# Substitutions in a minibinder against a winged helix-turn-helix regulator

The target is a winged helix-turn-helix transcriptional regulator from Burkholderiales.

Target sequence: MPKKVDTVNQQAGDPVAGVVDALHAVVHRLRAAAAAEPLEDGLAPMEGRALGFFLRQPGATASQLVEHSGRDKAQVARLVAVLRERGLLEARPDEQDRRISRLHPTAAAARLHQRVMQVRRRSAAQALAVLNQDEQRQLQALLQRVAAGG

Starting binder sequence: SLYYEFQMVQYILDLFAEAGVDSPASWDLAETLEELDKDPSKINEKSIEKAKSQLEDVEKDAAQ

The two are predicted to dock like this:
């Protein structure tokens, strides 16, 4: 009686393992495609996260970023200083308490954000371009079913 | 491979950031990933398990 484990489990094309491997490869391809588009003003990862905070919350304070990020005041001060030096944030005094400095993203920050979003959309489209629109919709539907659990 | 898993964690964090998930846990993970990106020789089973554990914390924050 042949041992089923030695033959079937090692040699069979397992669609579950194949799908999992394919998902890993697709994620790797999406990340590689995004990395192939260098940004002119390249921010360090933490600087980009800080800019993102102020883009979502224009007029927030450095203290609010300290609270939000769990970083210490010195680290936040350095991140803010870099963003200001690059012309991506500007400080304005609070209208009610001029001792409070509120940080606003500049037009340059808005343009950088739009470019990053465009790069991400283009990179994703390029990675998926091997599939036509119908195939992309089918893939989306299958992945949504798996994500929903049923 | 561990480098592949590292790239997966980076990508997932990027997706959370794009969705507006921004908490102390997400900043902790971002700092861990930046250190590994600067010095890939530190990518090992221990550091990847730390990054995955931090990602779980980000996921918990995102669920709230």
């Amino acid at each position: 009686m042949p041992k089923k484990v030695d033959t079937v489990n090692q040699q069979a094309g397992d669609p579950v393992a194949g799908v999992v491997d394919a998902l890993h490869a697709v994620v790797h391809r999406l990340r590689a495609a995004a990395a192939a588009e260098p940004l002119e003003d390249g921010l360090a990862p933490m600087e980009g996260r800080a800019l993102g905070f102020f883009l979502r919350q224009p007029g927030a304070t450095a203290s609010q970023l300290v609270e939000h990020s769990g970083r210490d005041k010195a680290q936040v001060a350095r991140l803010v200083a870099v963003l200001r030096e690059r012309g991506l944030l500007e400080a304005r005094p609070d209208e009610q308490d001029r001792r409070i400095s509120r940080l606003h993203p500049t037009a340059a920050a808005a343009r950088l954000h739009q470019r990053v979003m465009q790069v991400r959309r283009r990179s994703a489209a390029q990675a998926l371009a091997v599939l036509n629109q119908d195939e992309q919709r089918q893939l989306q539907a299958l992945l949504q079913r798996v994500a929903a659990g049923g | 491979s561990l480098y592949y898993e590292f790239q997966m964690v980076q990508y997932i964090l990027d997706l959370f950031a794009e969705a507006g998930v921004d908490s102390p846990a997400s900043w902790d993970l971002a700092e861990t990933l930046e250190e590994l990106d600067k010095d890939p020789s530190k990518i090992n089973e221990k550091s990847i398990e730390k990054a995955k554990s931090q990602l779980e914390d980000v996921e918990k924050d995102a669920a709230q």

All structures and outcomes here are computed predictions rather than measurements, and real binding may differ.

## Ser26 to Ala

Problem: Binder Ser26, in helix 2, only grazes target Arg49. Does Ser26 to Ala strengthen predicted binding?

Solution: Yes, predicted binding strengthens. Ala26 also just grazes Arg49. Elsewhere, binder Glu31 gains packing on target Met46, while binder Pro24 and Trp27 lose theirs on target His68 and Leu79, respectively. The contacts give no clear reason, but alanine's preference for helices may steady helix 2. This mutant becomes the baseline.

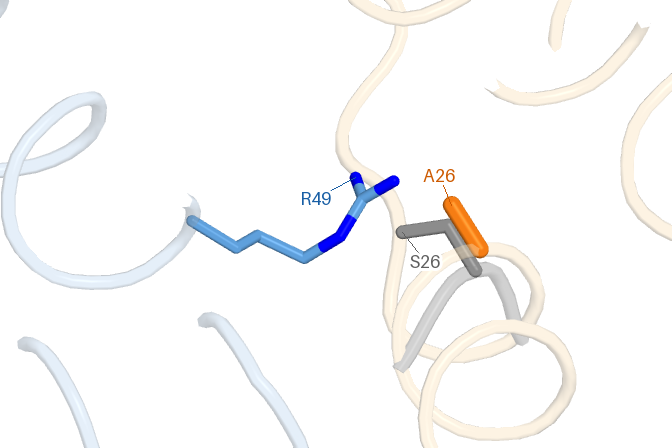
Ser26 to Ala beside target Arg49, with the old side chain gray, the new one orange and target residues blue. The close-ups each come from a single predicted structure, whose polar contacts are dashed; the text goes by what most predictions agree on, which may be fewer bonds.

## Pro24 to Lys

Problem: Binder Pro24, early in helix 2, brushes target His68, Ser69 and Arg71. Does predicted binding get worse or better with Pro24 to Lys?

Solution: Most likely neither. Lys24 rests against target Ser69 and Gly70 but brings its positive charge near Arg71, so repulsion may cancel the added packing. The baseline is unchanged.

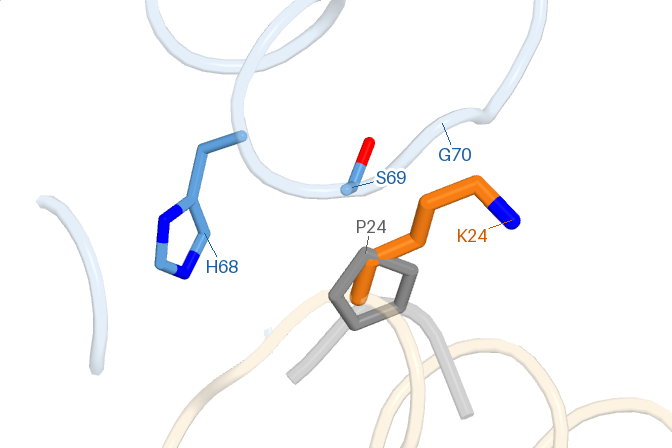
Pro24 to Lys, with target His68, Ser69 and Gly70.

## Asp28 to Leu and Glu31 to Phe

Problem: Binder Asp28 and Glu31, in helix 2, both form salt bridges with target Arg71, and Glu31 also lies against target Met46. Does Asp28 to Leu with Glu31 to Phe help or hurt?

Solution: It hurts, by prediction. Both bridges vanish. Leu28 merely skims Arg71, and Phe31 hardly engages target Met46, Arg71 or Gln75. The pair apparently gives up charge pairing for little packing and is dropped.

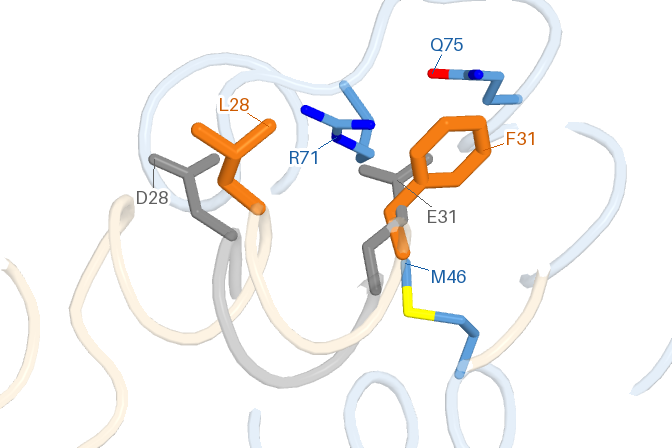
Asp28 to Leu and Glu31 to Phe, with target Met46, Arg71 and Gln75.

## Pro24 to Ala and Ala26 to Ile

Problem: In binder helix 2, Pro24 lightly touches target His68, Ser69 and Arg71, and Ala26 grazes target Arg49. Would Pro24 to Ala with Ala26 to Ile be a step backward?

Solution: Yes, modelled binding worsens. Both new residues stay marginal, while binder Asp22 loses its salt bridge to Arg49 and its packing on target Arg56. Either substitution might disturb the neighboring loop, and neither is kept.

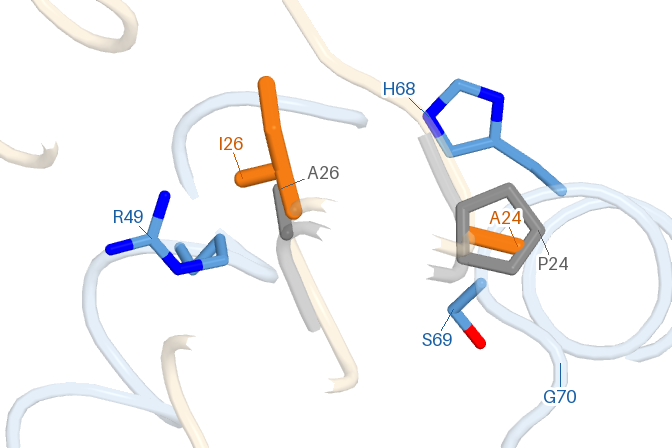
Pro24 to Ala and Ala26 to Ile, with target Arg49, His68, Ser69 and Gly70.

## Asp22 to Trp

Problem: Asp22, in the binder's loop, forms salt bridges with target Arg49 and Arg56 and hydrogen bonds with target His68. Does Asp22 to Trp affect how the binder binds?

Solution: It seems to: predicted binding weakens greatly. Trp22 retains packing on Arg56 and His68 and the backbone hydrogen bond, but loses both bridges and the side-chain hydrogen bond. Bulk seems a poor replacement for a negative charge between two arginines. Asp22 stays.

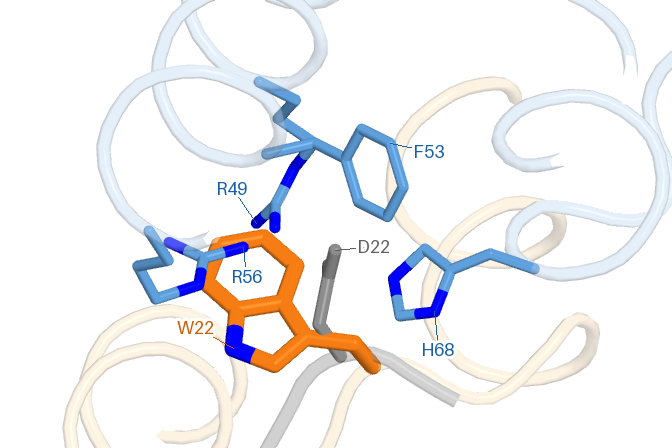
Asp22 to Trp, with target Arg49, Phe53, Arg56 and His68.

## Tyr4 to Arg

Problem: Binder Tyr4, in helix 1, leans on target His24. Hypothetically, would Tyr4 to Arg make binding worse or better?

Solution: Neither, in the model. Arg4 leaves His24 and only brushes target His28, which suggests that the tyrosine's packing contributes little. The baseline keeps Tyr4.

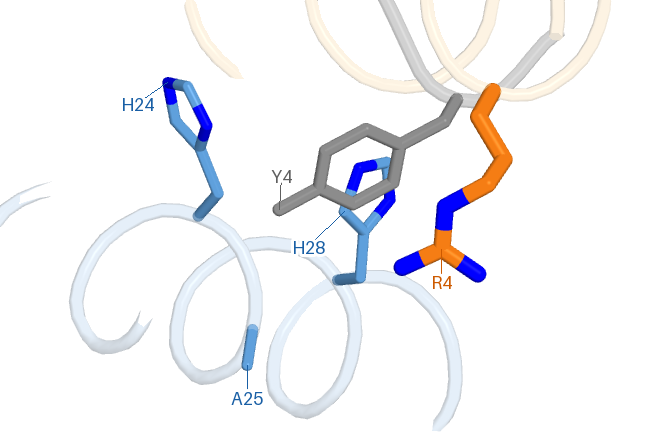
Tyr4 to Arg, with target His24, Ala25 and His28.

## Glu31 to Leu

Problem: Binder Glu31 pairs with target Arg71 and lies against target Met46. Does Glu31 to Leu strengthen binding?

Solution: No, predicted binding gets weaker. Leu31 scarcely reaches Arg71 and, although hydrophobic, loses the Met46 contact. Glutamate probably suits this spot because its carbon chain packs while its charged tip meets the arginine. Glu31 stays.

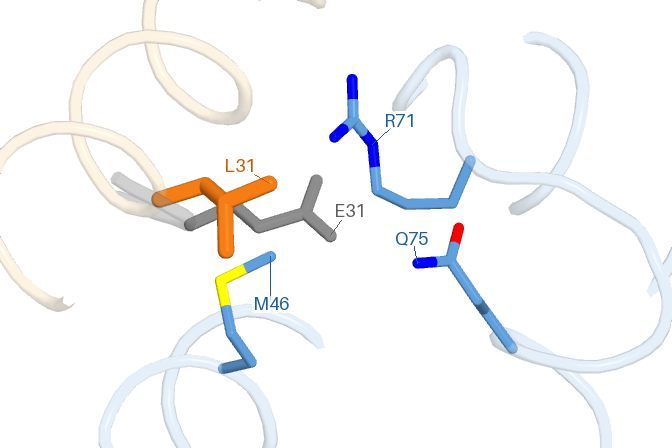
Glu31 to Leu, with target Met46, Arg71 and Gln75.

## Leu13 to Asn and Asp28 to Ile

Problem: Binder Leu13, in helix 1, grazes target Arg49, and binder Asp28 pairs with target Arg71. Does predicted binding get worse or better with Leu13 to Asn and Asp28 to Ile?

Solution: Much worse, most likely. Asn13 still grazes Arg49, but Ile28 cannot form the salt bridge. That loss may matter, as may asparagine's poor fit in helices; this mutant cannot separate them. Both substitutions are discarded.

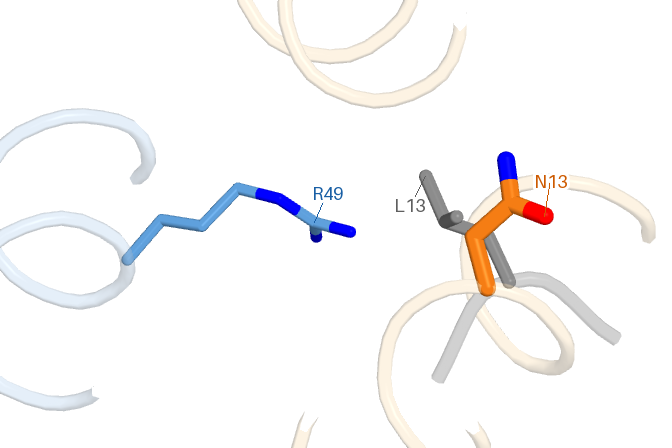
Leu13 to Asn, with target Arg49.

## Ala17 to Thr and Pro24 to Lys

Problem: Binder Ala17, in helix 1, just reaches target Arg49, while binder Pro24 brushes target His68, Ser69 and Arg71. Does Ala17 to Thr with Pro24 to Lys help or hurt?

Solution: It is predicted to help. Thr17 hydrogen bonds to Arg49, Lys24 rests on target Gly70, and binder Glu18 gains packing on target Arg120. Since Lys24 alone makes little difference, threonine's hydroxyl is the likelier cause, though the two may cooperate. Both enter the baseline.

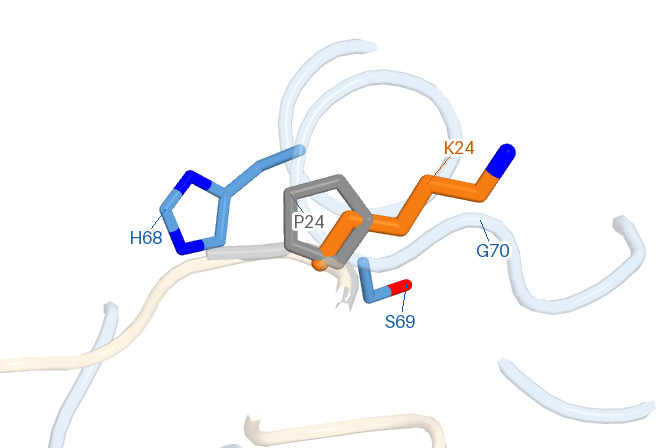
Pro24 to Lys, with target His68, Ser69 and Gly70.

## Gln7 to Glu and Trp27 to Met

Problem: Binder Gln7, in helix 1, lies against target Arg31. Binder Trp27, in helix 2, nestles among target Met46, Arg49, Ala50, Leu65, Ser69 and Arg71. Would Gln7 to Glu with Trp27 to Met be a step backward?

Solution: Yes, predicted binding worsens sharply. The binder can no longer be placed reliably, so its contacts are unknown. Methionine plausibly fails to fill the space of the broad tryptophan ring, but Glu7 may share the blame. Neither is kept.

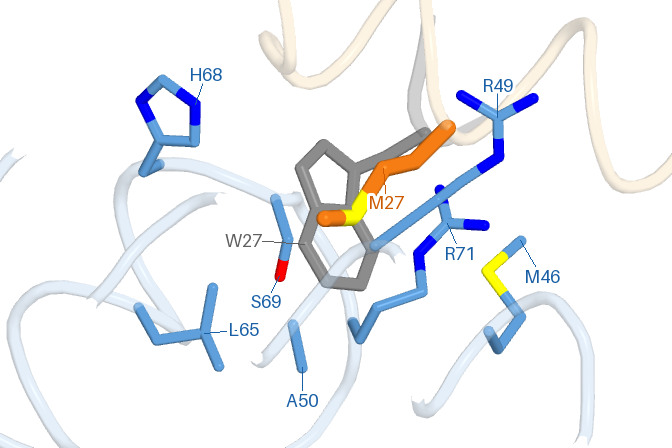
Trp27 to Met, with target Met46, Arg49, Ala50, Leu65, His68, Ser69 and Arg71.

## Ala30 to Thr

Problem: Binder Ala30, in helix 2, sits against target Arg49. Does Ala30 to Thr affect how the binder binds?

Solution: It seems to: computed binding improves. Thr30 hydrogen bonds to Arg49 and fits against target Pro45 and Met46. With both a hydroxyl and a methyl group, threonine appears well matched to this partly polar, partly hydrophobic patch. It joins the baseline.

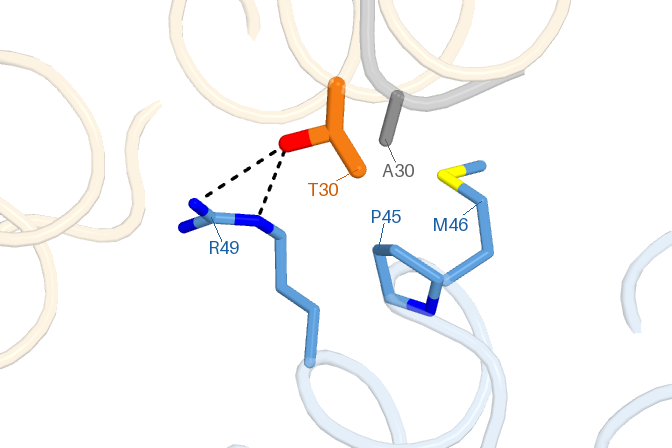
Ala30 to Thr, with target Pro45, Met46 and Arg49.

## Thr30 to Phe and Glu31 to Asn

Problem: Binder Thr30 touches target Pro45 and Met46 and hydrogen bonds to Arg49; binder Glu31 touches Met46 and pairs with target Arg71. Hypothetically, would Thr30 to Phe with Glu31 to Asn make binding worse or better?

Solution: Far worse, in the model. Phe30 packs in the same patch without the hydrogen bond. Asn31 trades the salt bridge for hydrogen bonds to Arg71 and the backbone of target Ser69, and binder Asp22 loses some contact with target His68. Excess bulk, lost charge or both may be responsible. The baseline stands.

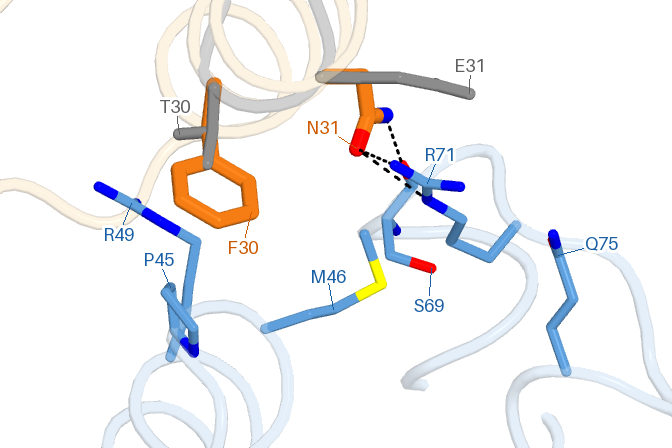
Thr30 to Phe and Glu31 to Asn, with target Pro45, Met46, Arg49, Ser69, Arg71 and Gln75.

## Glu18 to Met and Asp37 to Ala

Problem: Binder Glu18, in helix 1, lies along target Arg120 and forms a salt bridge with it. Binder Asp37, in helix 2, has no lasting target contact. Does Glu18 to Met with Asp37 to Ala strengthen binding?

Solution: Yes, it is expected to. Met18 gives up the bridge but packs against both target Met117 and Arg120, while Ala37 stays out of contact. Wider hydrophobic packing is a plausible reason, although neither substitution is tested alone. Both enter the baseline.

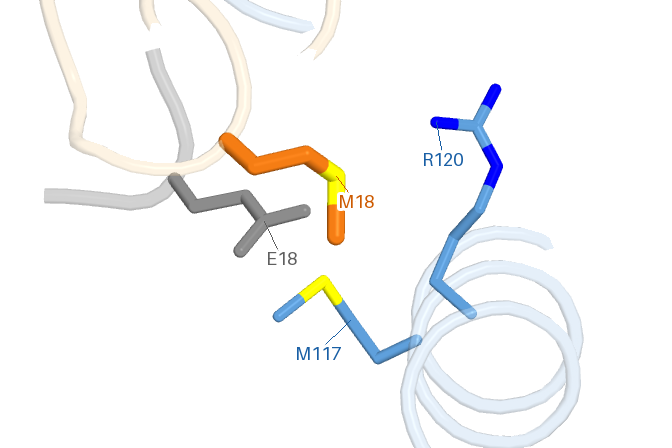
Glu18 to Met, with target Met117 and Arg120.

## Tyr11 to Met and Leu13 to Gly

Problem: In binder helix 1, Tyr11 covers target Val27, Leu30, Arg31 and Ala34, and Leu13 grazes target Arg49. Does predicted binding get worse or better with Tyr11 to Met and Leu13 to Gly?

Solution: Worse, most likely. Met11 reaches target Val27, His28 and Arg31 but misses Leu30 and Ala34, and Gly13 makes no stable contact. Binder Asp14 switches its salt bridge from target Arg120 to Arg31. The missing ring could explain the result, as could glycine loosening the helix. Both are dropped.

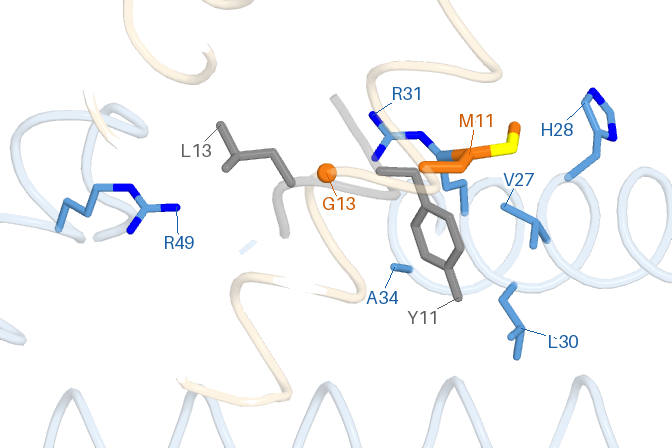
Tyr11 to Met and Leu13 to Gly, with target Val27, His28, Leu30, Arg31, Ala34 and Arg49.

## Asp22 to Trp and Trp27 to Glu

Problem: Binder Asp22 engages target Arg49, Arg56 and His68, and binder Trp27 fills the site around target Met46, Ala50 and Leu65. Does Asp22 to Trp with Trp27 to Glu help or hurt?

Solution: It hurts badly, by prediction, and no dependable bound arrangement emerges. Trp22 is already very costly alone, and a charge in the partly hydrophobic tryptophan site may add to the damage. The baseline is unchanged.

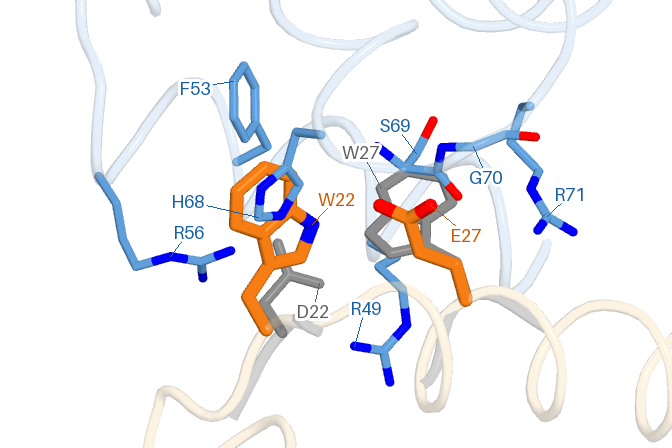
Asp22 to Trp and Trp27 to Glu, overlaid on the baseline's pose, with target Arg49, Phe53, Arg56, His68, Ser69, Gly70 and Arg71.

## Glu35 to Lys

Problem: Binder Glu35, in helix 2, makes no consistent target contact. Would Glu35 to Lys be a step backward?

Solution: No, the prediction is more like standing still. Lys35 does not engage the target either, which probably explains why the charge reversal is tolerated. The baseline keeps Glu35.

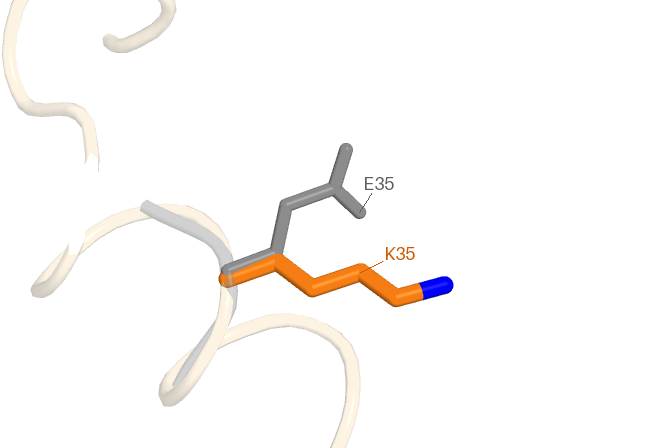
Glu35 to Lys, with no target residue close enough to draw.

## Glu5 to Gln

Problem: Binder Glu5, in helix 1, has no lasting contact with the target. Does Glu5 to Gln affect how the binder binds?

Solution: It seems to: predicted binding weakens. Gln5 is equally uninvolved, so the contacts do not explain the result. Glu5 stays.

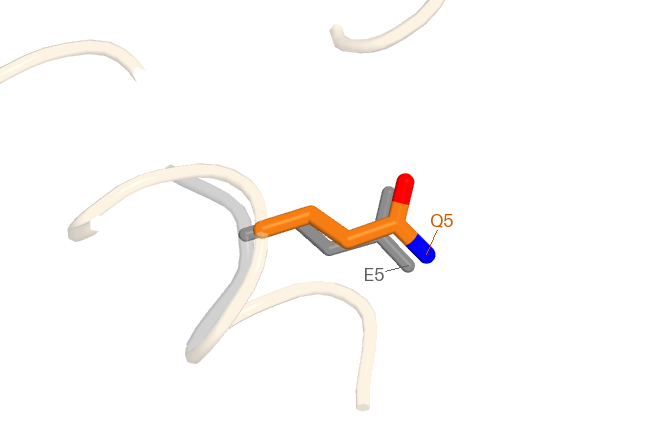
Glu5 to Gln, with no target residue close enough to draw.

## Tyr11 to Leu and Asp14 to Ser

Problem: In binder helix 1, Tyr11 spans target Val27, Leu30, Arg31 and Ala34, and Asp14 forms a salt bridge with target Arg120. Hypothetically, would Tyr11 to Leu with Asp14 to Ser make binding worse or better?

Solution: Worse, as modelled. Leu11 retains only Val27, Ser14 loses touch with the target, and binder Met8 slips off Val27. Reduced packing and the missing bridge may both contribute. Neither substitution is kept.

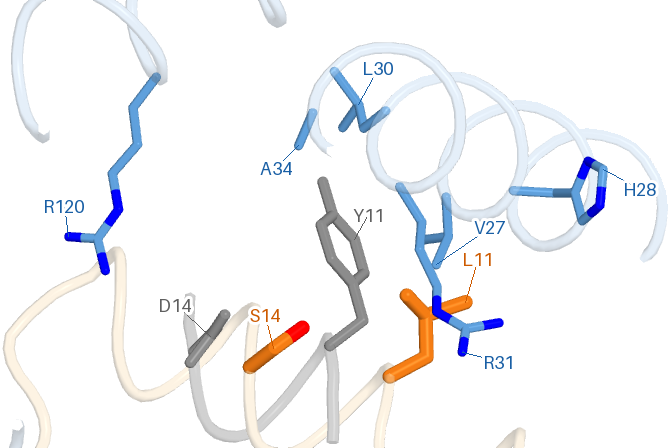
Tyr11 to Leu and Asp14 to Ser, with target Val27, His28, Leu30, Arg31, Ala34 and Arg120.

## The final design

The best design combines Ala17 to Thr, Glu18 to Met, Pro24 to Lys, Ser26 to Ala, Ala30 to Thr and Asp37 to Ala. It is predicted to bind far better than the starting binder, with a confidently modelled interface.

Final binder sequence: SLYYEFQMVQYILDLFTMAGVDSKAAWDLTETLEELAKDPSKINEKSIEKAKSQLEDVEKDAAQ

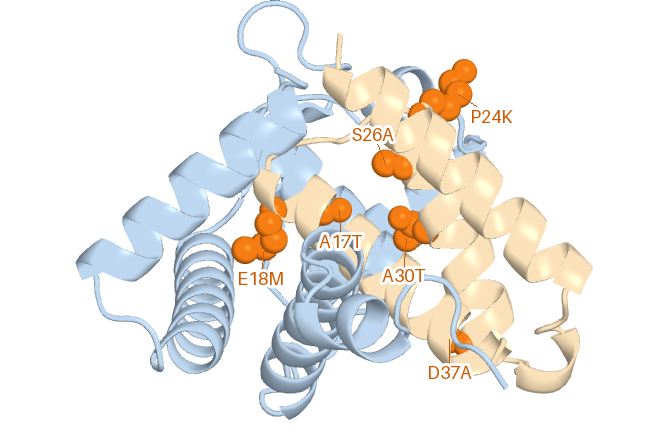
The final complex, with the target pale blue, the binder pale orange and side chains that differ from the start as orange spheres.

## What this target wants from a binder

The predictions favor acidic side chains facing the target's arginines: binder Asp22 at target Arg49 and Arg56, and binder Glu31 at target Arg71. Binder Asp28 and Asp14 appear to serve similarly, though they change only alongside other residues. Large aromatic rings seem to carry the packing, with binder Trp27 near target Met46 and Leu65, and binder Tyr11 across target Val27, Leu30 and Ala34.

Around these anchors, the predictions favor small hydroxyl-bearing threonines at binder positions 17 and 30 for hydrogen bonds to target Arg49, alanine at binder position 26, and possibly methionine at 18 to reach target Met117. Binder positions 4 and 35 tolerate the substitutions tried.

The predictions argue against replacing the acids at binder positions 22, 28 and 31 with hydrophobic residues. Less certainly, they also disfavor removing the rings at 11 and 27, adding a bulky ring at 30, or placing poor helix formers at 13.